A glutamine sat in the middle of the binding site on this bacterial ubiquitin-like domain-containing protein, on a strand flanked by the chain's first strand on one side and a helix on the other. The binder was a helical miniprotein of 67 residues. Every structure and effect described here came from computational prediction, and none was measured.

Target sequence: MGMLTVNIWDATGAKRQEVQMPDDAPVNRILAVLLEKMKFPQHGPDGQLLSYKFHHKNSGKQLLDDQTLSSAGVKDGDILRLQPEITAGGWRFGAECSAMPVCQTSRG

Starting binder: SPATEEEADRIIEEEVARKVRDRRIRRRLTRRFKRFIRRRMRRTGLTRDEIRQRLENSIDIAADLAA

Computed backbone of the complex, before any changes:
Amino acid sequence: MGMLTVNIWDATGAKRQEVQMPDDAPVNRILAVLLEKMKFPQHGPDGQLLSYKFHHKNSGKQLLDDQTLSSAGVKDGDILRLQPEITAGGWRFGAECSAMPVCQTSRG
Amino acid sequence: SPATEEEADRIIEEEVARKVRDRRIRRRLTRRFKRFIRRRMRRTGLTRDEIRQRLENSIDIAADLAA
């Protein structure tokens, strides 16, 4: 098993860190370790719990939690953006107002 | 001044041994980092400080992932 160099970006691209990590580690483990080591905020401005996902900039795809870097096709030098998402209490995720024609008003 | 391969190997061994207690994980990570750093040295020539900087967060991350 090998090592990959990946460029870890925050959501805005202002914070960029080059990190070497095993290519056979699960994405969910990598997320947990990186959030801790790089001190990414776990809560948003109103205290909402944030959930982070990797966006593979080179392919335009979001990595799944049970993938590895190798199974997701991440190559040496690729960019992974940590995208925070607001945890809405476990209901219809991603259905926030103004994002789609269907707007959820009170369910979160 | 660029580091030699001997200097890089020594730095990698020292940094991994400092941060990883399990012998099996230490050997595996040391081998992986040596290959990785040697590739980088061939391209750009790394100083001793640059090698230490690249290892600083990566060994901790790799060790946590290997555990």

In the starting design, the first baseline, the binder met that glutamine, Q20, with F36 from helix 2 and S58 from helix 3. Helix 2 also covered target M1 and M3, while binder I61 and L65 lay against the target's helix.

The first mutant combined I25L, N57L and D64E, which made predicted binding stronger. On helix 3, N57 had only grazed target Q17, whereas leucine nestled against Q17, V19, K37 and M38. Binder E64 kept the contacts with target R29 and V33 but lost the K37 salt bridge, and L25 just brushed target M1. The extra nonpolar contact at 57 may have helped, though it was not isolated. All three mutations entered the baseline.

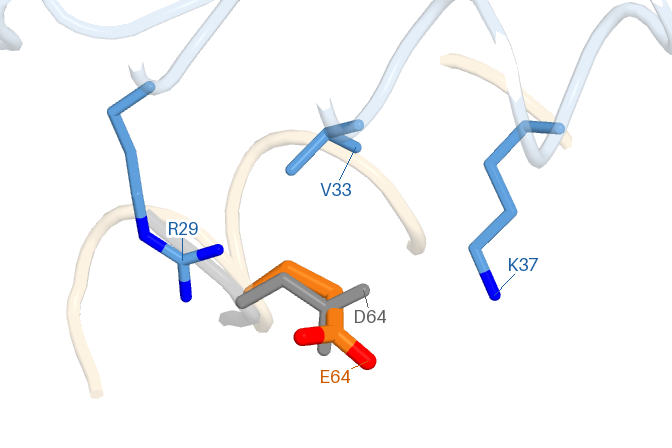
D64E beside target R29, V33 and K37, with the old side chain gray, the new one orange and target residues blue. Throughout, dashed lines are the polar contacts of just the one model drawn; the text counts only contacts that most of the models share.

With F36L, R40Y and Q53M, the modelled complex was about as stable as before. The smaller L36 loosened its hold on target T5, E18 and Q20, and Y40 leaned on target E18 where arginine had formed a salt bridge. Binder position 53 made no lasting contact either way. The baseline stayed.

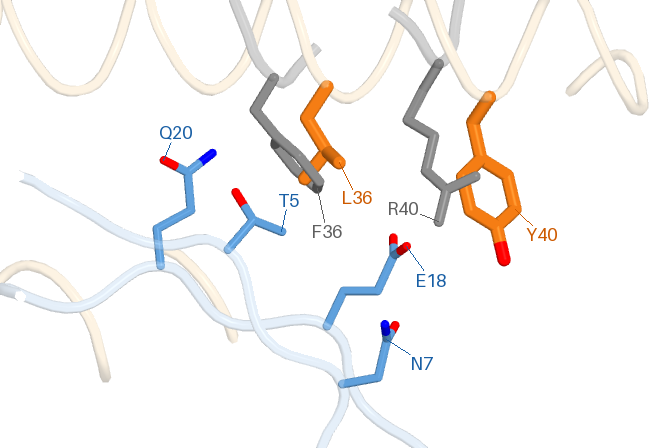
F36L and R40Y near target T5, E18 and Q20.

Next came L29R, Q53A and L65M. The predicted call: reduced binding. Binder L29 had rested on target M3, and L65 among P22, A25, R29 and I30. The mutant could not be placed reliably on the target, so there were no new contacts to explain the loss.

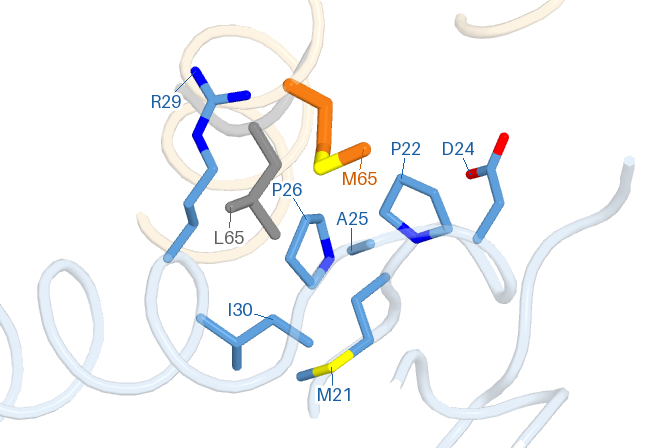
L65M with target P22, A25, R29 and I30.

Together, F33L, F36Y and S58N strengthened predicted binding. Binder S58 had hydrogen-bonded to the backbone of target Q20, and asparagine reached the backbone of E18 as well. An amide both donates and accepts hydrogen bonds, which plausibly suited an exposed strand edge. Binder L33 stayed on target Q20, Y36 rested on E18, and R39 gained a salt bridge to E18 as R54 lost one. The trio was carried forward.

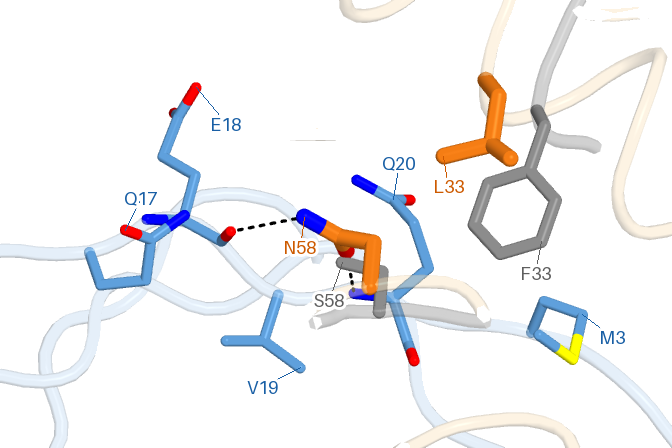
S58N and F33L along target Q17, E18, V19 and Q20.

Once the binder acquired R32I, the complex was predicted to be far more stable. This helix 2 arginine had touched target M3, hydrogen-bonded to T5 and paired with D76. Isoleucine gave up the polar links and settled against M3, L4, T5 and Q20. A compact, branched hydrophobe probably fitted the face of these strands better than a long, flexible, charged chain. R32I joined the baseline.

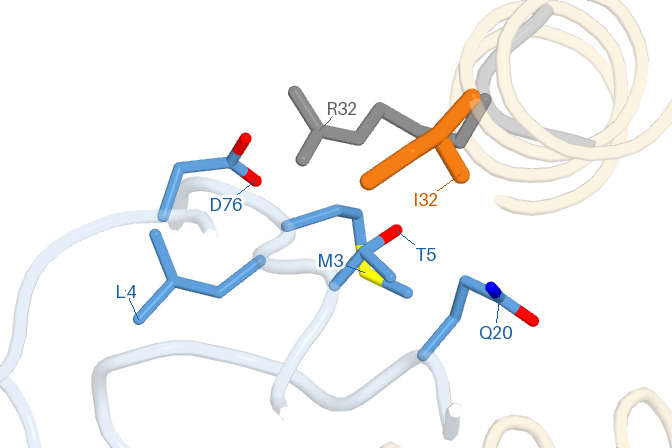
R32I among target M3, L4, T5, Q20 and D76.

For L33F, Y36F and R40L, the prediction was sharply reduced binding. Binder L40 could not keep arginine's salt bridge to target E18, and F36 and R39 also let go of that glutamate, although R43 picked it up. Binder F33 still met target Q20, but I32 slipped off L4 and Q20. Either disturbance could have contributed.

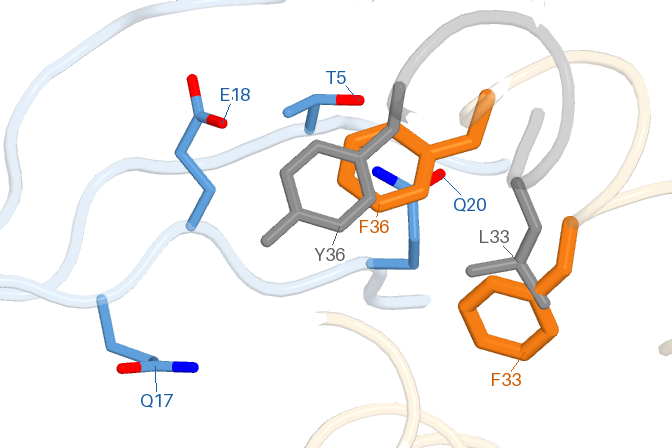
Y36F and L33F near target T5, E18 and Q20.

Y36F alone made predicted binding little different. Phenylalanine lay against target E18 and Q20 just as tyrosine had, so the hydroxyl appeared dispensable, and the previous loss probably involved L33F, R40L or the combination. The baseline kept tyrosine.

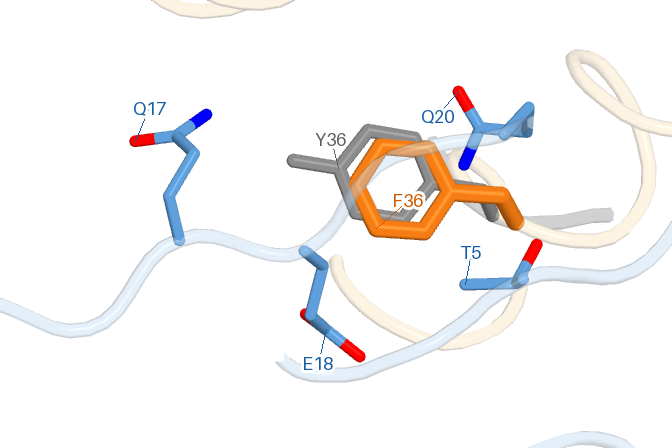
Y36F facing target E18 and Q20.

With A66M, the modelled complex became less stable. Near the end of helix 3, alanine had skimmed target P22, while methionine stretched to M3. Meanwhile binder I32 lost target L4, L33 lost Q20 and R28 lost its hydrogen bond to M1, suggesting that the added bulk nudged helix 2 out of place.

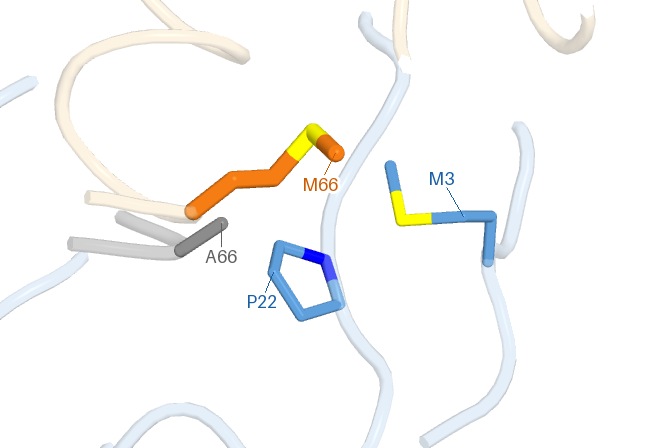
A66M beside target M3 and P22.

The call on Y36F, E56R and A62L was a drop in predicted binding. Binder F36 added target T5 to its contacts, and position 56 stayed clear of the interface. Binder A62 had sat lightly by target M3, Q20 and P22, but leucine pressed on Q20, and I32 lost that residue and L4. Crowding at 62 was a plausible but unisolated cause.

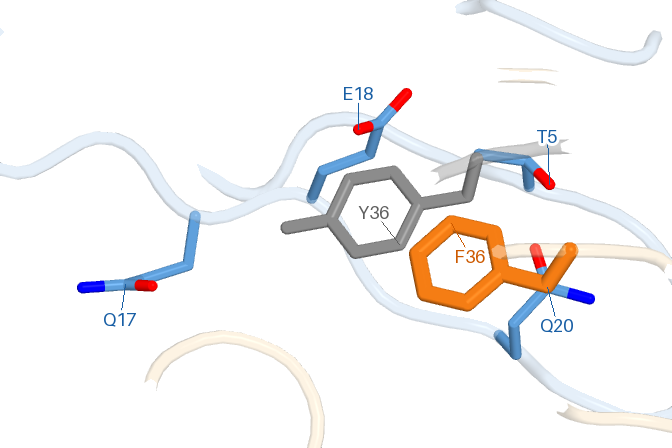
Y36F with target T5, Q17, E18 and Q20.

R28Q made computed binding stronger. On helix 2, glutamine preserved arginine's hydrogen bond to the backbone of target M1 without lying against that residue, and binder L65 gained a backbone hydrogen bond to target R29. Shedding a positive charge near the target's amino terminus may have helped, though the contacts offered little explanation. This became the baseline.

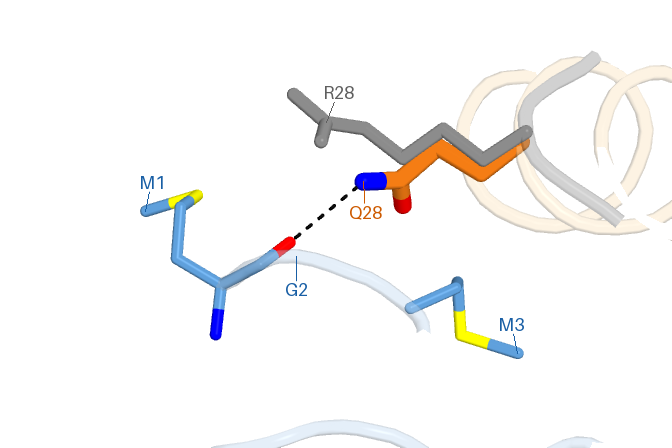
R28Q next to target M1, G2 and M3.

Given L29Y, L65W and A66Q, the complex was expected to be much less stable. Binder Y29 turned glancing contacts into packing against target M3 and a hydrogen bond to the Q20 backbone. Binder W65 gained target A25 but lost V33, and Q66 drifted from P22. The large rings may have unseated helix 2, since Q28 lost its bond to target M1 and I32 left L4 and T5.

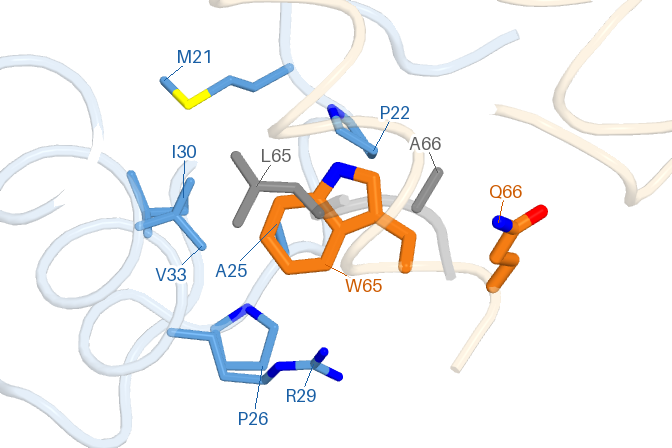
L65W and A66Q near target P22, A25, R29, I30 and V33.

Then came L46M, predicted to do essentially nothing to binding. Neither side chain at this binder loop position held a contact with the target, and the mutation was not kept.

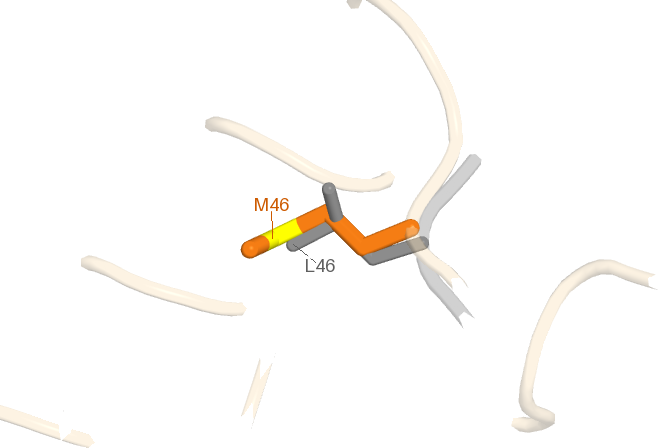
L46M, with no target residue close enough to draw.

R35H, N58R and A67Q made predicted binding much weaker. Binder N58 had been hydrogen-bonding to target Q17, Q20 and the E18 backbone. Arginine traded that network for an E18 salt bridge and contact with Q20, probably a poor exchange for so long a side chain. At the binder's tip, Q67 lost alanine's backbone hydrogen bond to target R29, while position 35 remained out of contact.

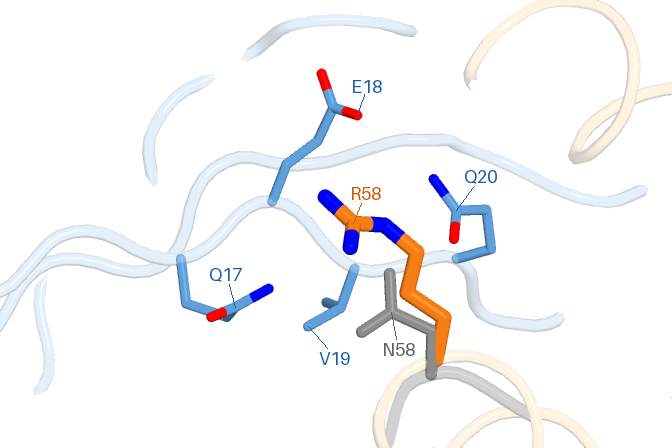
N58R beside target Q17, E18, V19 and Q20.

When the binder took on L57F, the modelled complex was about as stable as the baseline. The ring kept leucine's contact with target K37 and added Q17, with no evident benefit.

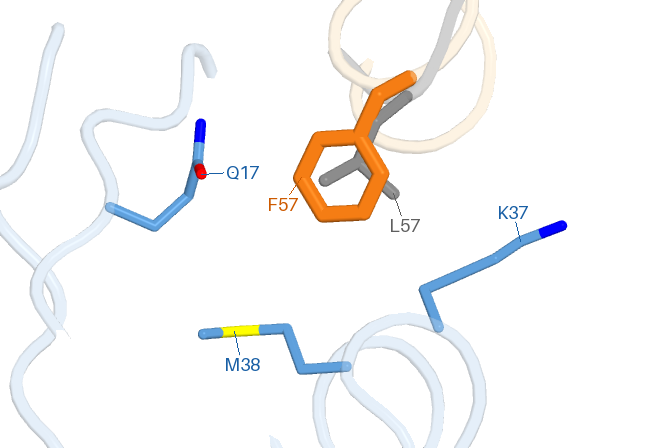
L57F near target Q17, K37 and M38.

The prediction for L57I was no appreciable change in binding. Isoleucine touched target M38 as well as K37, so this spot seemed tolerant of different hydrophobic shapes. Leucine stayed.

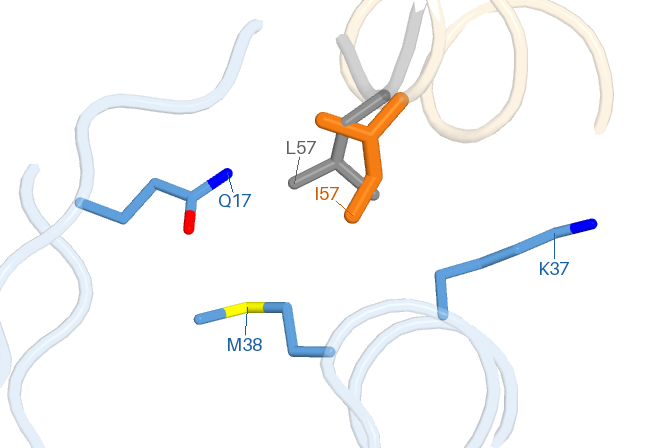
L57I near target Q17, K37 and M38.

R24N, N58F and L65I weakened predicted binding greatly, and the binder docked differently. Unable to make asparagine's side-chain hydrogen bonds, F58 lay among target M1, M3, Q20, M21 and P22. Binder I65 met target A25 and P26, away from leucine's old niche, and position 24 touched nothing steadily before or after. Either helix 3 mutation could have driven the move.

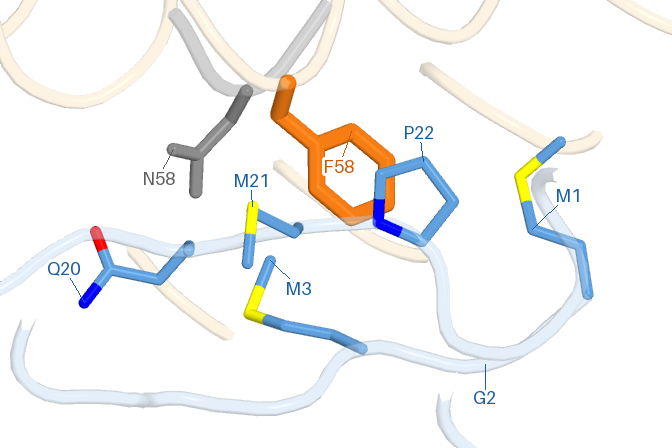
N58F by target M1, M3, Q20 and P22, with the old binder laid onto the new pose.

With Q28R, R40L and A66M, the complex was computed to be far less stable. Binder R28 lacked glutamine's hydrogen bond to target M1, L40 gave up the E18 salt bridge, and M66 again reached M3 as I32 lost L4 and T5. This agreed with the single mutants, which had favored glutamine at 28 and alanine at 66.

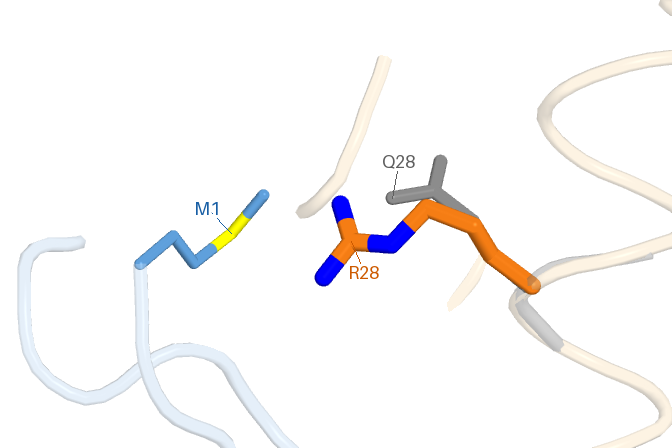
Q28R by target M1, with the old binder laid onto the new pose.

The best design was therefore the baseline reached with R28Q, which also carried I25L, R32I, F33L, F36Y, N57L, S58N and D64E. Its interface was modelled with confidence, and its predicted binding was far stronger than the starting design's.

Final binder: SPATEEEADRIIEEEVARKVRDRRLRRQLTRILKRYIRRRMRRTGLTRDEIRQRLELNIDIAAELAA

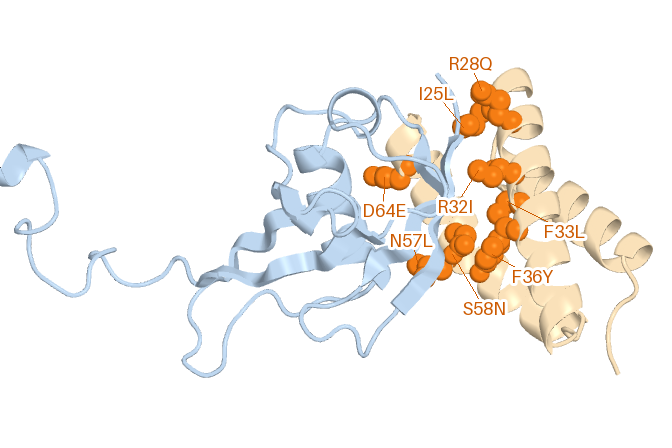
The whole final complex, with the target pale blue, the binder pale orange and side chains that differ from the start as orange spheres.

Along the target's strands, the predictions favored a compact hydrophobe at binder position 32, covering target M3, L4, T5 and Q20, and glutamine at 28 for the M1 backbone. Single mutations supported both. Evidence from combinations pointed to a small amide at 58 for hydrogen bonds with target Q17, E18 and Q20. Tyrosine or phenylalanine served at 36, and binder arginines at 39 and 40 paired with target E18, although one mutant carrying Y40 held level.

Against the target's helix, the favored binder offered a hydrophobe of flexible identity at 57, the never-varied isoleucine at 61, and leucine at 65 among target P22, R29, I30 and V33. The predictions argued against methionine at 66 and, less directly, against leucine at 40 or 62, large residues at 58 and replacing L65. Weaker mutants repeatedly gained contacts elsewhere while binder I32 came away from target L4, so added bulk seemed best avoided wherever it disturbed that fit.